The binder covers a surface of the PqqD family protein from Novosphingobium sp. TH158 where helices lie beside a stretch of β-strand, mixing hydrophobic, polar and charged side chains. The binder is a nanobody. All structures and binding outcomes here come from computation, and none has been measured.

Target: MAMTEHTRISRRETVVSADVSDDAILLDIDSGYFFQLNRTAARIWRLLETPQTLGELTHSLRSSFPADGDAIPADLHVFVADLVDRGIVVAAAG

Starting nanobody: QVQLQESGGGLVQAGGSLRLSCAASGRTSSIQAMGWFRKAPGKEREFVAAIGRLFSATYYADSVKGRFAFSRDNAKNTVYLQMNSLKPEDTAVYYCVASLRPVYNYDLEEEYDYWGQGTQVTVSS

A model of the two together, with the target as the first chain:
Amino acid sequence: MAMTEHTRISRRETVVSADVSDDAILLDIDSGYFFQLNRTAARIWRLLETPQTLGELTHSLRSSFPADGDAIPADLHVFVADLVDRGIVVAAAG
Amino acid sequence: QVQLQESGGGLVQAGGSLRLSCAASGRTSSIQAMGWFRKAPGKEREFVAAIGRLFSATYYADSVKGRFAFSRDNAKNTVYLQMNSLKPEDTAVYYCVASLRPVYNYDLEEEYDYWGQGTQVTVSS
């Protein structure tokens, strides 16, 4: 599926998480596999406590990382696509 | 598809500084993360530092925080590791690494598919 600024991203329901300082640890309860998310990835994960569009994620991240603003849309697209491929988040047409 | 070439290693006295470089060639536009691991004699390889494409975020092993600084020059497809306040225990072969996927477990060797040949850093007391 081609992702656009209107694509809705949500956490996959089988993935639970715990905060560790600025990081996060994720566990897929179906597979038992876990991921350590660094502080940057953990921030995105926390924004997804509620479903967000890619456009909404981009806006939030530009506020947090103003020096990286121009690169965020493309870099976020690659990051989210990888999370979808790993089964951590779900993308739906907006 | 990606080749990595380290440089800048050498012999330095304790308390000194050294800057390592890693030049990437090939499909460099696909690189999502770069980093450094090191191997000291008699020890297993250990994570040193990494930089991810998203936000250009940097990550450091606790043993080097505050002393090492990782940076990237996108125009030259090159990353640098500035090593200050060097100690004899920093003596190791330093390997540049890269991944074509985002890295979530930055300290795991398995996250990085491309490895350079290594450059020797020797810190004398």
């Amino acid at each position: 599926m081609a992702m656009t600024e209107h694509t809705r991203i949500s956490r996959r329901e089988t993935v639970v998480s715990a905060d560790v300082s600025d990081d996060a640890i994720l566990l897929d309860i179906d597979s038992g596999y876990f991921f350590q998310l660094n502080r940057t990835a953990a921030r995105i994960w926390r924004l997804l406590e509620t479903p967000q569009t890619l456009g909404e994620l981009t806006h939030s991240l530009r506020s947090s990382f103003p020096a990286d603003g121009d690169a965020i849309p493309a870099d976020l697209h690659v990051f989210v696509a990888d999370l979808v491929d790993r089964g951590i988040v779900v993308a739906a047409a907006g | 598809q990606v080749q990595l070439q380290e440089s800048g290693g050498g012999l330095v006295q304790a308390g000194g500084s050294l800057r390592l470089s890693c030049a990437a060639s090939g499909r460099t536009s696909s690189i999502q993360a770069m980093g450094w691991f090191r191997k000291a004699p008699g020890k297993e390889r250990e994570f040193v530092a990494a930089i991810g494409r998203l936000f250009s975020a940097t990550y450091y092993a606790d043993s080097v925080k505050g002393r090492f600084a990782f940076s990237r020059d996108n125009a030259k497809n090159t990353v640098y590791l500035q090593m200050n306040s060097l100690k004899p225990e920093d003596t190791a072969v330093y390997y540049c690494v890269a991944s074509l996927r985002p890295v979530y477990n930055y300290d795991l060797e398995e996250e990085y598919d491309y490895w350079g040949q290594g450059t020797q850093v020797t810190v004398s007391s």

Numbering runs sequentially along each chain, with no antibody scheme. Each mutant is compared with the template, the best design up to that point. Substitutions are always in the binder.

## Mutant 1

What do Phe55Leu and Tyr104Lys do together? In CDR2, Phe55 rests against the target's Thr40, Ile44, Leu61, Phe65 and Ile72. In CDR3, Tyr104 lies against target Phe79, Asp82, Leu83 and Arg86 and hydrogen-bonds to Asp82.

Prediction: The modelled interaction gets weaker, and no reliable pose emerges. Losing both rings probably costs hydrophobic contact, though neither substitution can be blamed alone.

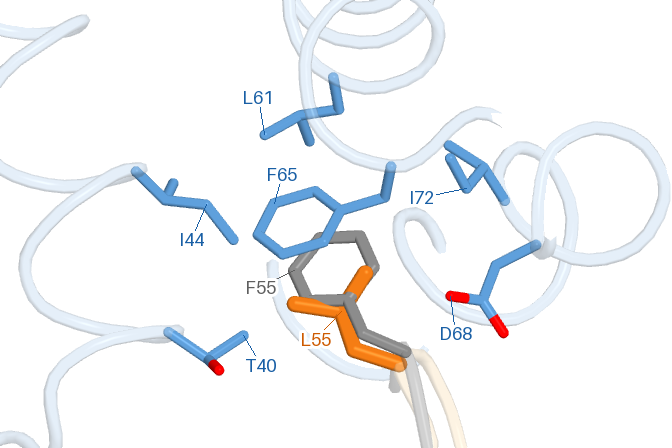
Phe55Leu overlaid on the template's pose near target Thr40, Ile44 and Phe65, with the old side chain gray, the new one orange and target residues blue. In every panel, a dashed line is a polar contact in that particular model; some don't hold up in repeat predictions, and the text doesn't count them.

## Mutant 2

How does Arg101Lys fare? This CDR3 arginine forms salt bridges with target Asp82 and Asp85, close to the like-charged Arg86.

Prediction: Modelled binding is about the same, so the template stays. The pose shifts, Lys101 finds no lasting partner, and binder Arg53 gains a backbone hydrogen bond with target Asp75. The salt bridges may be worth little with a repelling charge so near.

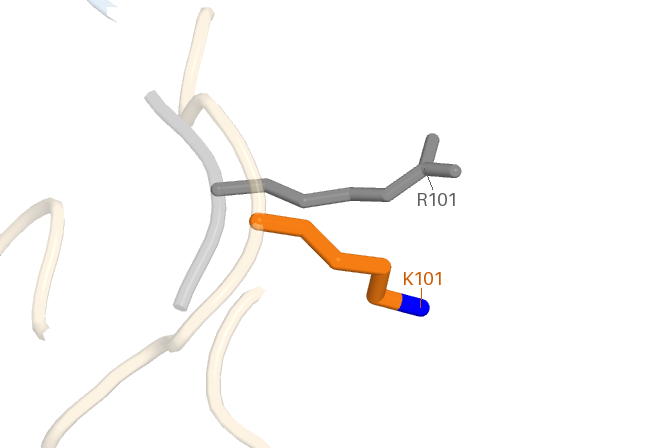
Arg101Lys, with the old binder overlaid on the new pose and no target residue near enough to draw.

## Mutant 3

What follows from Tyr104Arg alone? The tyrosine touches target Phe79, Leu83 and Arg86 and hydrogen-bonds to Asp82.

Prediction: This mutant is predicted to bind worse and cannot be placed with confidence. Arginine could in principle pair with Asp82, but it likely suits the hydrophobic neighbours less well than an aromatic ring does.

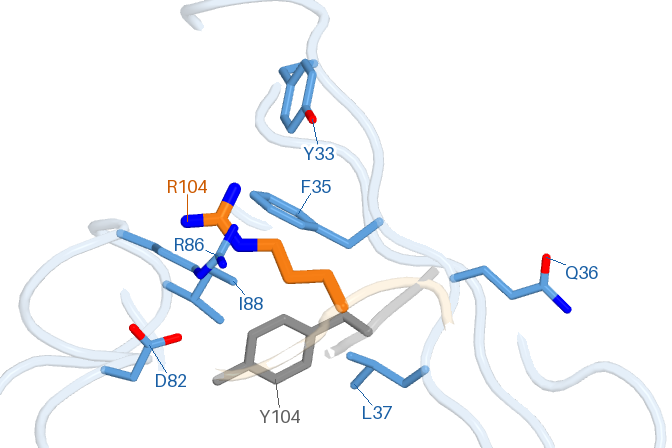
Tyr104Arg overlaid on the template's pose near target Leu37, Asp82 and Arg86.

## Mutant 4

What happens when Tyr104Lys is paired with Asn105Leu? Tyr104 sits by target Phe79 and Leu83, while Asn105 only grazes target Gln36.

Prediction: Modelled binding weakens, with no dependable pose. The pair is not separated here, but losing the tyrosine is a plausible cause, given Mutant 3.

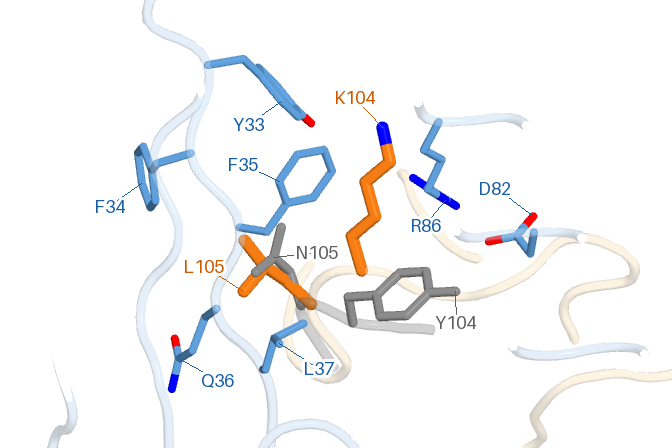
Tyr104Lys and Asn105Leu overlaid on the template's pose near target Phe34, Gln36 and Asp82.

## Mutant 5

How does Tyr104Thr compare? A small, uncharged side chain replaces the ring that spans target Phe79, Asp82, Leu83 and Arg86.

Prediction: It is expected to bind worse, and its placement is uncertain. Added charge therefore cannot be the whole problem at this position. The site seems to need tyrosine's broad ring, perhaps along with its hydroxyl.

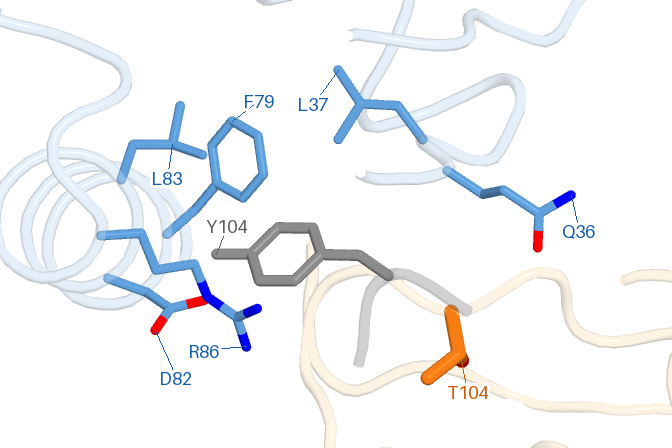
Tyr104Thr with target Leu37, Phe79, Asp82 and Leu83.

## Mutant 6

What is the effect of Arg53Lys with Leu54Ile in CDR2? Arg53 leans on target Asp75, and Leu54 on Asp75 and Phe79.

Prediction: The modelled interaction gets much stronger, and this mutant becomes the template. Lys53 only brushes Asp75, while Ile54 keeps leucine's partners and adds Val78. The pose shifts, giving backbone hydrogen bonds from binder Phe55 to target Asp75 and from binder Pro102 to target Arg86. Binder Tyr104 also reaches target Tyr33. Branched isoleucine may fit the helix surface more closely, but the credit belongs to the pair.

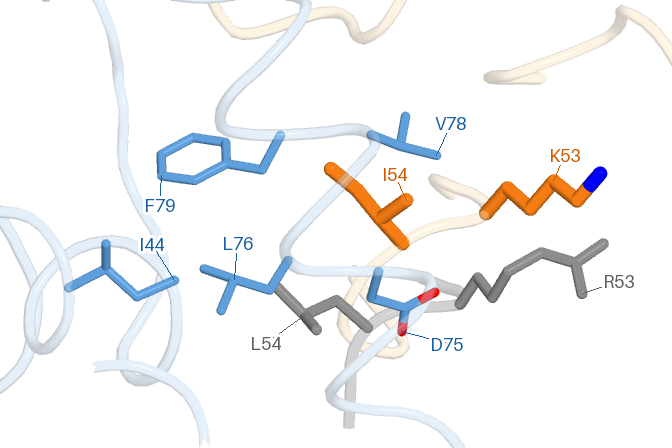
Arg53Lys and Leu54Ile with target Asp75, Val78 and Phe79.

## Mutant 7

What comes of Ala57Ser with Asn105Leu? Ala57 lightly touches target Asn38. Asn105 now lies against target Tyr33 and Phe34 and hydrogen-bonds to the Phe34 backbone.

Prediction: The pair is predicted to bind worse. Ser57 still just grazes Asn38, and Leu105 keeps only its contact with Phe34. Binder Tyr104 loses Tyr33 and its backbone bond to target Gln36, and binder Phe55 loses target Leu76. Leucine's side chain cannot hydrogen-bond, which may loosen CDR3 from the strand, although a role for Ser57 is not excluded.

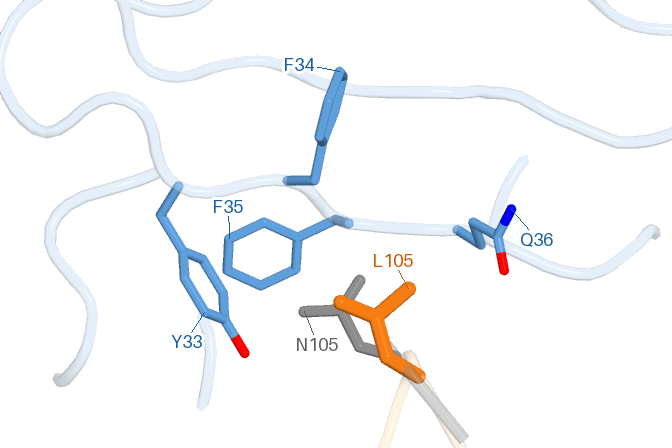
Asn105Leu with target Tyr33, Phe34 and Gln36.

## Mutant 8

What does Tyr59Leu do? In the template, this CDR2 tyrosine makes only faint contact with target Gln36 and Asn38.

Prediction: Modelled binding gets much weaker, and no trustworthy pose remains. Such light contacts do not explain the loss. The ring might support the binder's own loops.

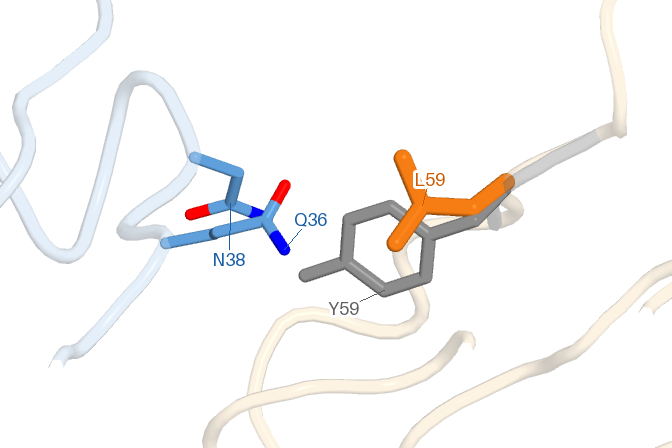
Tyr59Leu overlaid on the template's pose near target Gln36 and Asn38.

## Mutant 9

How does Tyr106Met fare? This CDR3 tyrosine rests on target Gln36 and hydrogen-bonds to it.

Prediction: The mutant is expected to bind far worse. Met106 makes no persistent contact, and the pose shifts. Binder Ile54 leaves target Val78 and Phe79 for Asp68 and Ile72, and binder Tyr104 loses target Tyr33. A flat ring against Gln36 probably helps hold the binder in register.

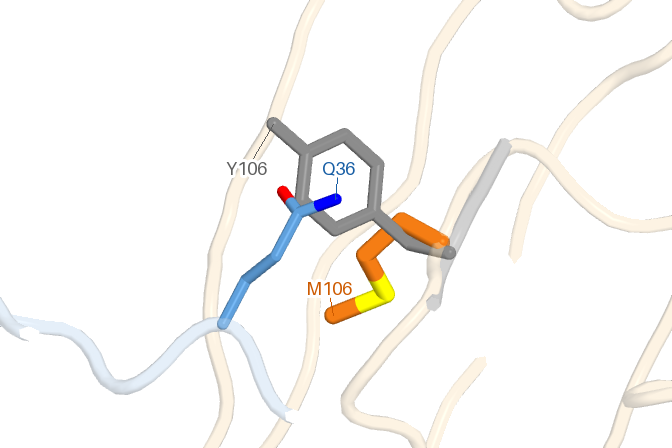
Tyr106Met with target Gln36.

## Mutant 10

What do Tyr104Asp and Glu111Asp do in combination? Tyr104 now contacts target Tyr33, Phe35, Leu37, Phe79 and Arg86, hydrogen-bonds to Asp82 and pairs backbone to backbone with Gln36. Glu111 touches and hydrogen-bonds to target Tyr33.

Prediction: The modelled interaction weakens sharply, leaving no credible pose. Asp104 would bring a negative charge near Asp82 while vacating a hydrophobic site, and the shorter Asp111 may not reach Tyr33. Either could contribute.

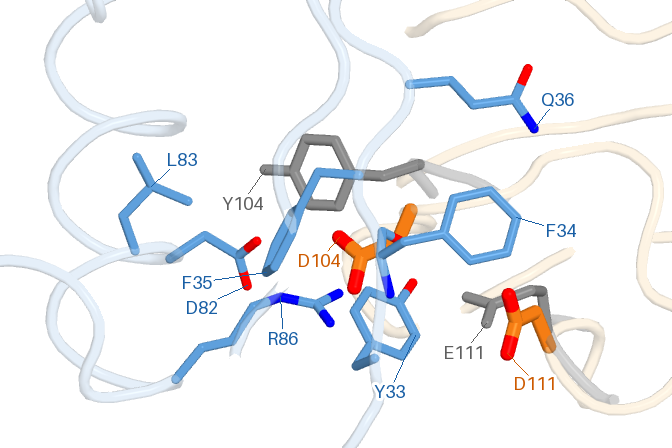
Tyr104Asp and Glu111Asp overlaid on the template's pose near target Tyr33, Phe35 and Asp82.

## Mutant 11

What results from Ile54Pro with Arg101Tyr? Ile54 covers target Asp75, Val78 and Phe79. Arg101 forms salt bridges with target Asp82 and Asp85, near Arg86.

Prediction: This combination is predicted to bind much worse. Pro54 keeps only Phe79 of those partners and gains a backbone hydrogen bond with target Asn38, while Tyr101 has no stable contact. Binder Lys53 gains a salt bridge to target Asp75, but binder Tyr104 and Asn105 lose packing against the strand. Since Mutant 2 tolerated losing the Arg101 bridges, proline's rigid backbone is a reasonable suspect, though an unproven one.

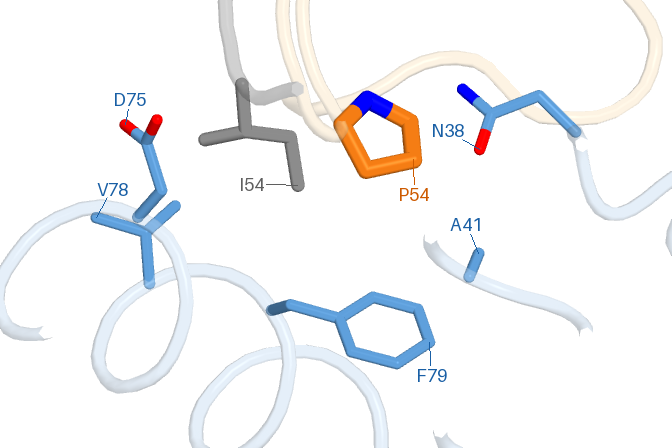
Ile54Pro with target Asn38, Val78 and Phe79.

## Mutant 12

What does Gly52Met change? This CDR2 glycine has no regular contact with the target.

Prediction: The modelled interaction gets stronger, and Met52 joins Lys53 and Ile54 in the template. The contacts do not account for the gain. Methionine makes no lasting target contact either, and binder Phe55 loses target Leu76, Asn105 its packing against Tyr33, and Tyr106 its hydrogen bond to Gln36. The larger side chain may steady the loops from within.

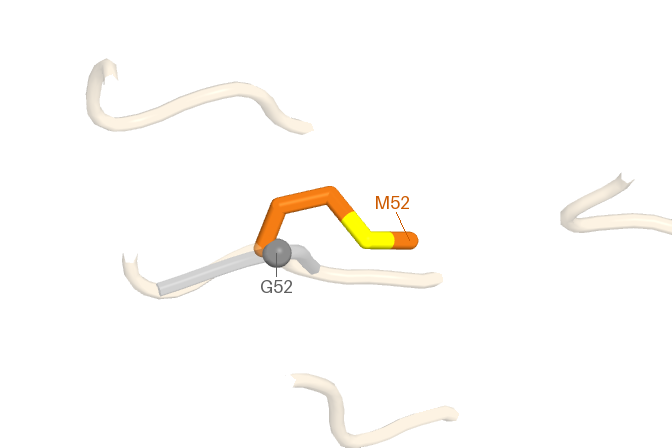
Gly52Met, with no target residue near enough to draw.

## Mutant 13

How does Ala57Glu compare? The alanine just brushes target Asn38.

Prediction: Modelled binding is essentially unchanged, and the template is kept. Glu57 touches Asn38 just as lightly, while binder Tyr104 and Tyr106 lose packing against target Tyr33 and Gln36, respectively. The position seems peripheral enough to accept a charge.

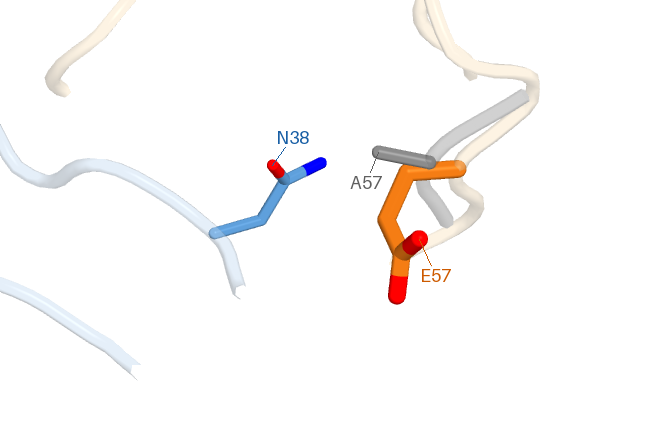
Ala57Glu with target Asn38.

## Mutant 14

What happens with Tyr104Thr and Asn105Phe? Tyr104 bridges the target's strand and the helix carrying Phe79 and Asp82. Asn105 hydrogen-bonds to target Tyr33 and the Phe34 backbone, and rests on Phe34.

Prediction: Far weaker binding is predicted. Thr104 retains only Leu37 and Phe79, while Phe105 contacts target Phe35, Leu37, Arg86 and Ile88. The new ring takes over part of the tyrosine's site, but the hydrogen bonds from both positions disappear, as does that from binder Glu111 to target Tyr33. Hydrophobic bulk apparently cannot replace this polar network.

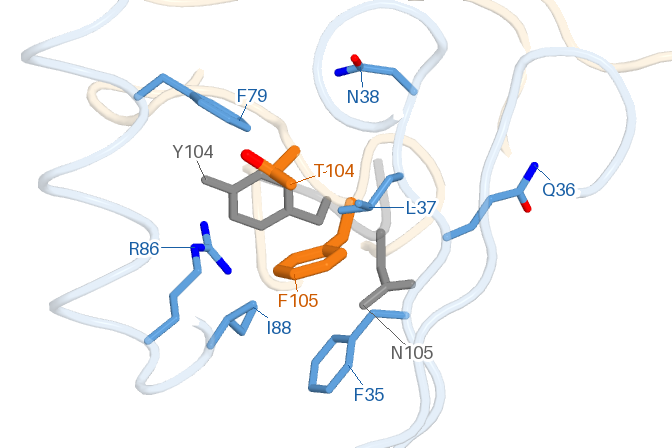
Tyr104Thr and Asn105Phe with target Phe35, Leu37, Phe79 and Arg86.

## Mutant 15

What is the effect of Gln32Met? This CDR1 glutamine skims target Val78.

Prediction: The mutant is expected to bind about as well as the template and is not carried forward. Met32 also only skims Val78, probably too distant for its hydrophobicity to pay off.

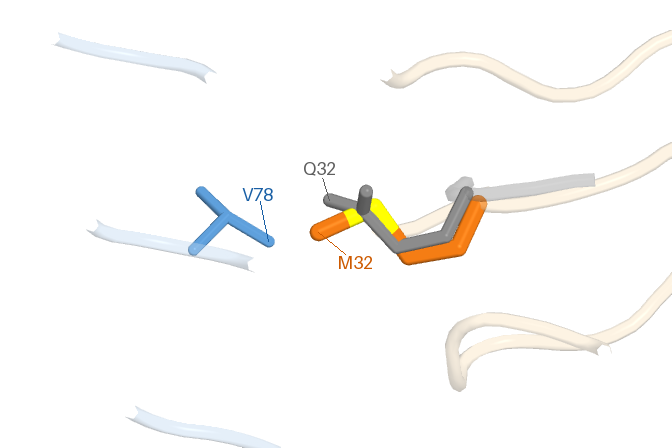
Gln32Met with target Val78.

## Mutant 16

What follows from Pro102Trp with Tyr106Thr? Pro102 sits against target Asp82, and its backbone hydrogen-bonds to Arg86. Tyr106 lies on target Gln36.

Prediction: The modelled interaction becomes much weaker. The pose shifts, with Trp102 against target Thr40, Ala41, Ile44 and Phe79, and Thr106 merely grazing Asn38. Binder Ile54 loses target Val78 and Phe79, and binder Phe55 loses target Ala41. Tryptophan seems to compete for the site Phe55 occupies, though Mutant 9 suggests that losing Tyr106 could be costly by itself.

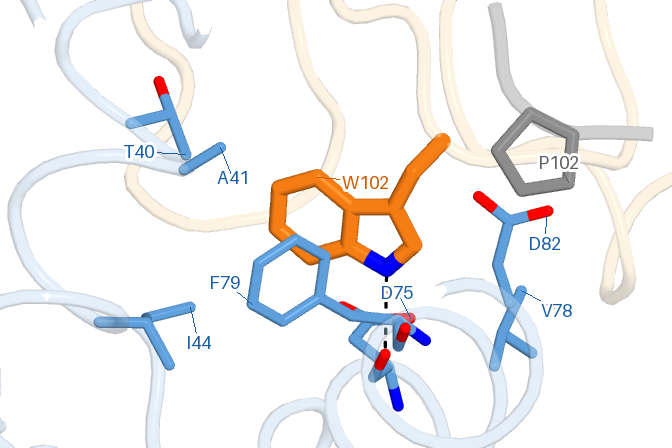
Pro102Trp with target Thr40, Ala41, Ile44 and Phe79.

## The resulting design

The best design is Mutant 12, carrying Gly52Met, Arg53Lys and Leu54Ile. It is predicted to bind far better than the starting nanobody, with a confidently modelled interface.

Final nanobody: QVQLQESGGGLVQAGGSLRLSCAASGRTSSIQAMGWFRKAPGKEREFVAAIMKIFSATYYADSVKGRFAFSRDNAKNTVYLQMNSLKPEDTAVYYCVASLRPVYNYDLEEEYDYWGQGTQVTVSS

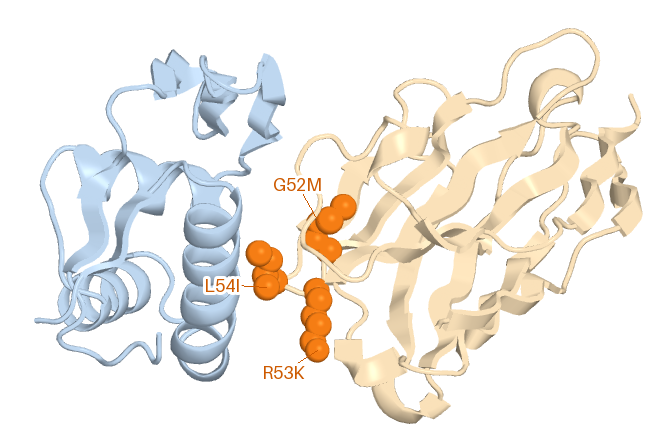
The whole final complex, with the target pale blue, the binder pale orange and the side chains that differ from the start as orange spheres.

## What this target wants

On the target's helices, the predictions favor hydrophobic side chains from CDR2: Ile54 against Val78 and Phe79, and Phe55 against Thr40, Ala41, Ile44 and Phe79. Ile54 was gained together with Lys53, and Phe55 was never changed alone, so their individual worth is inferred. Methionine is favored over glycine at binder position 52, despite having no lasting target contact.

From CDR3, the predictions most consistently favor Tyr104, whose ring lies among target Tyr33, Phe35, Leu37 and Phe79 and which hydrogen-bonds to Asp82. They also favor the ring of Tyr106 on target Gln36 and, less certainly, polar Asn105 and Glu111 along the strand and compact Pro102 beside target Asp82 and Arg86.

Binder positions 32, 57 and 101 each tolerate a substitution without gain. The models argue against small or charged residues at 104 and against replacing Tyr59 or Tyr106 with aliphatic side chains. On the evidence of paired substitutions only, they also disfavor proline at 54, tryptophan at 102 and hydrophobic residues at 105.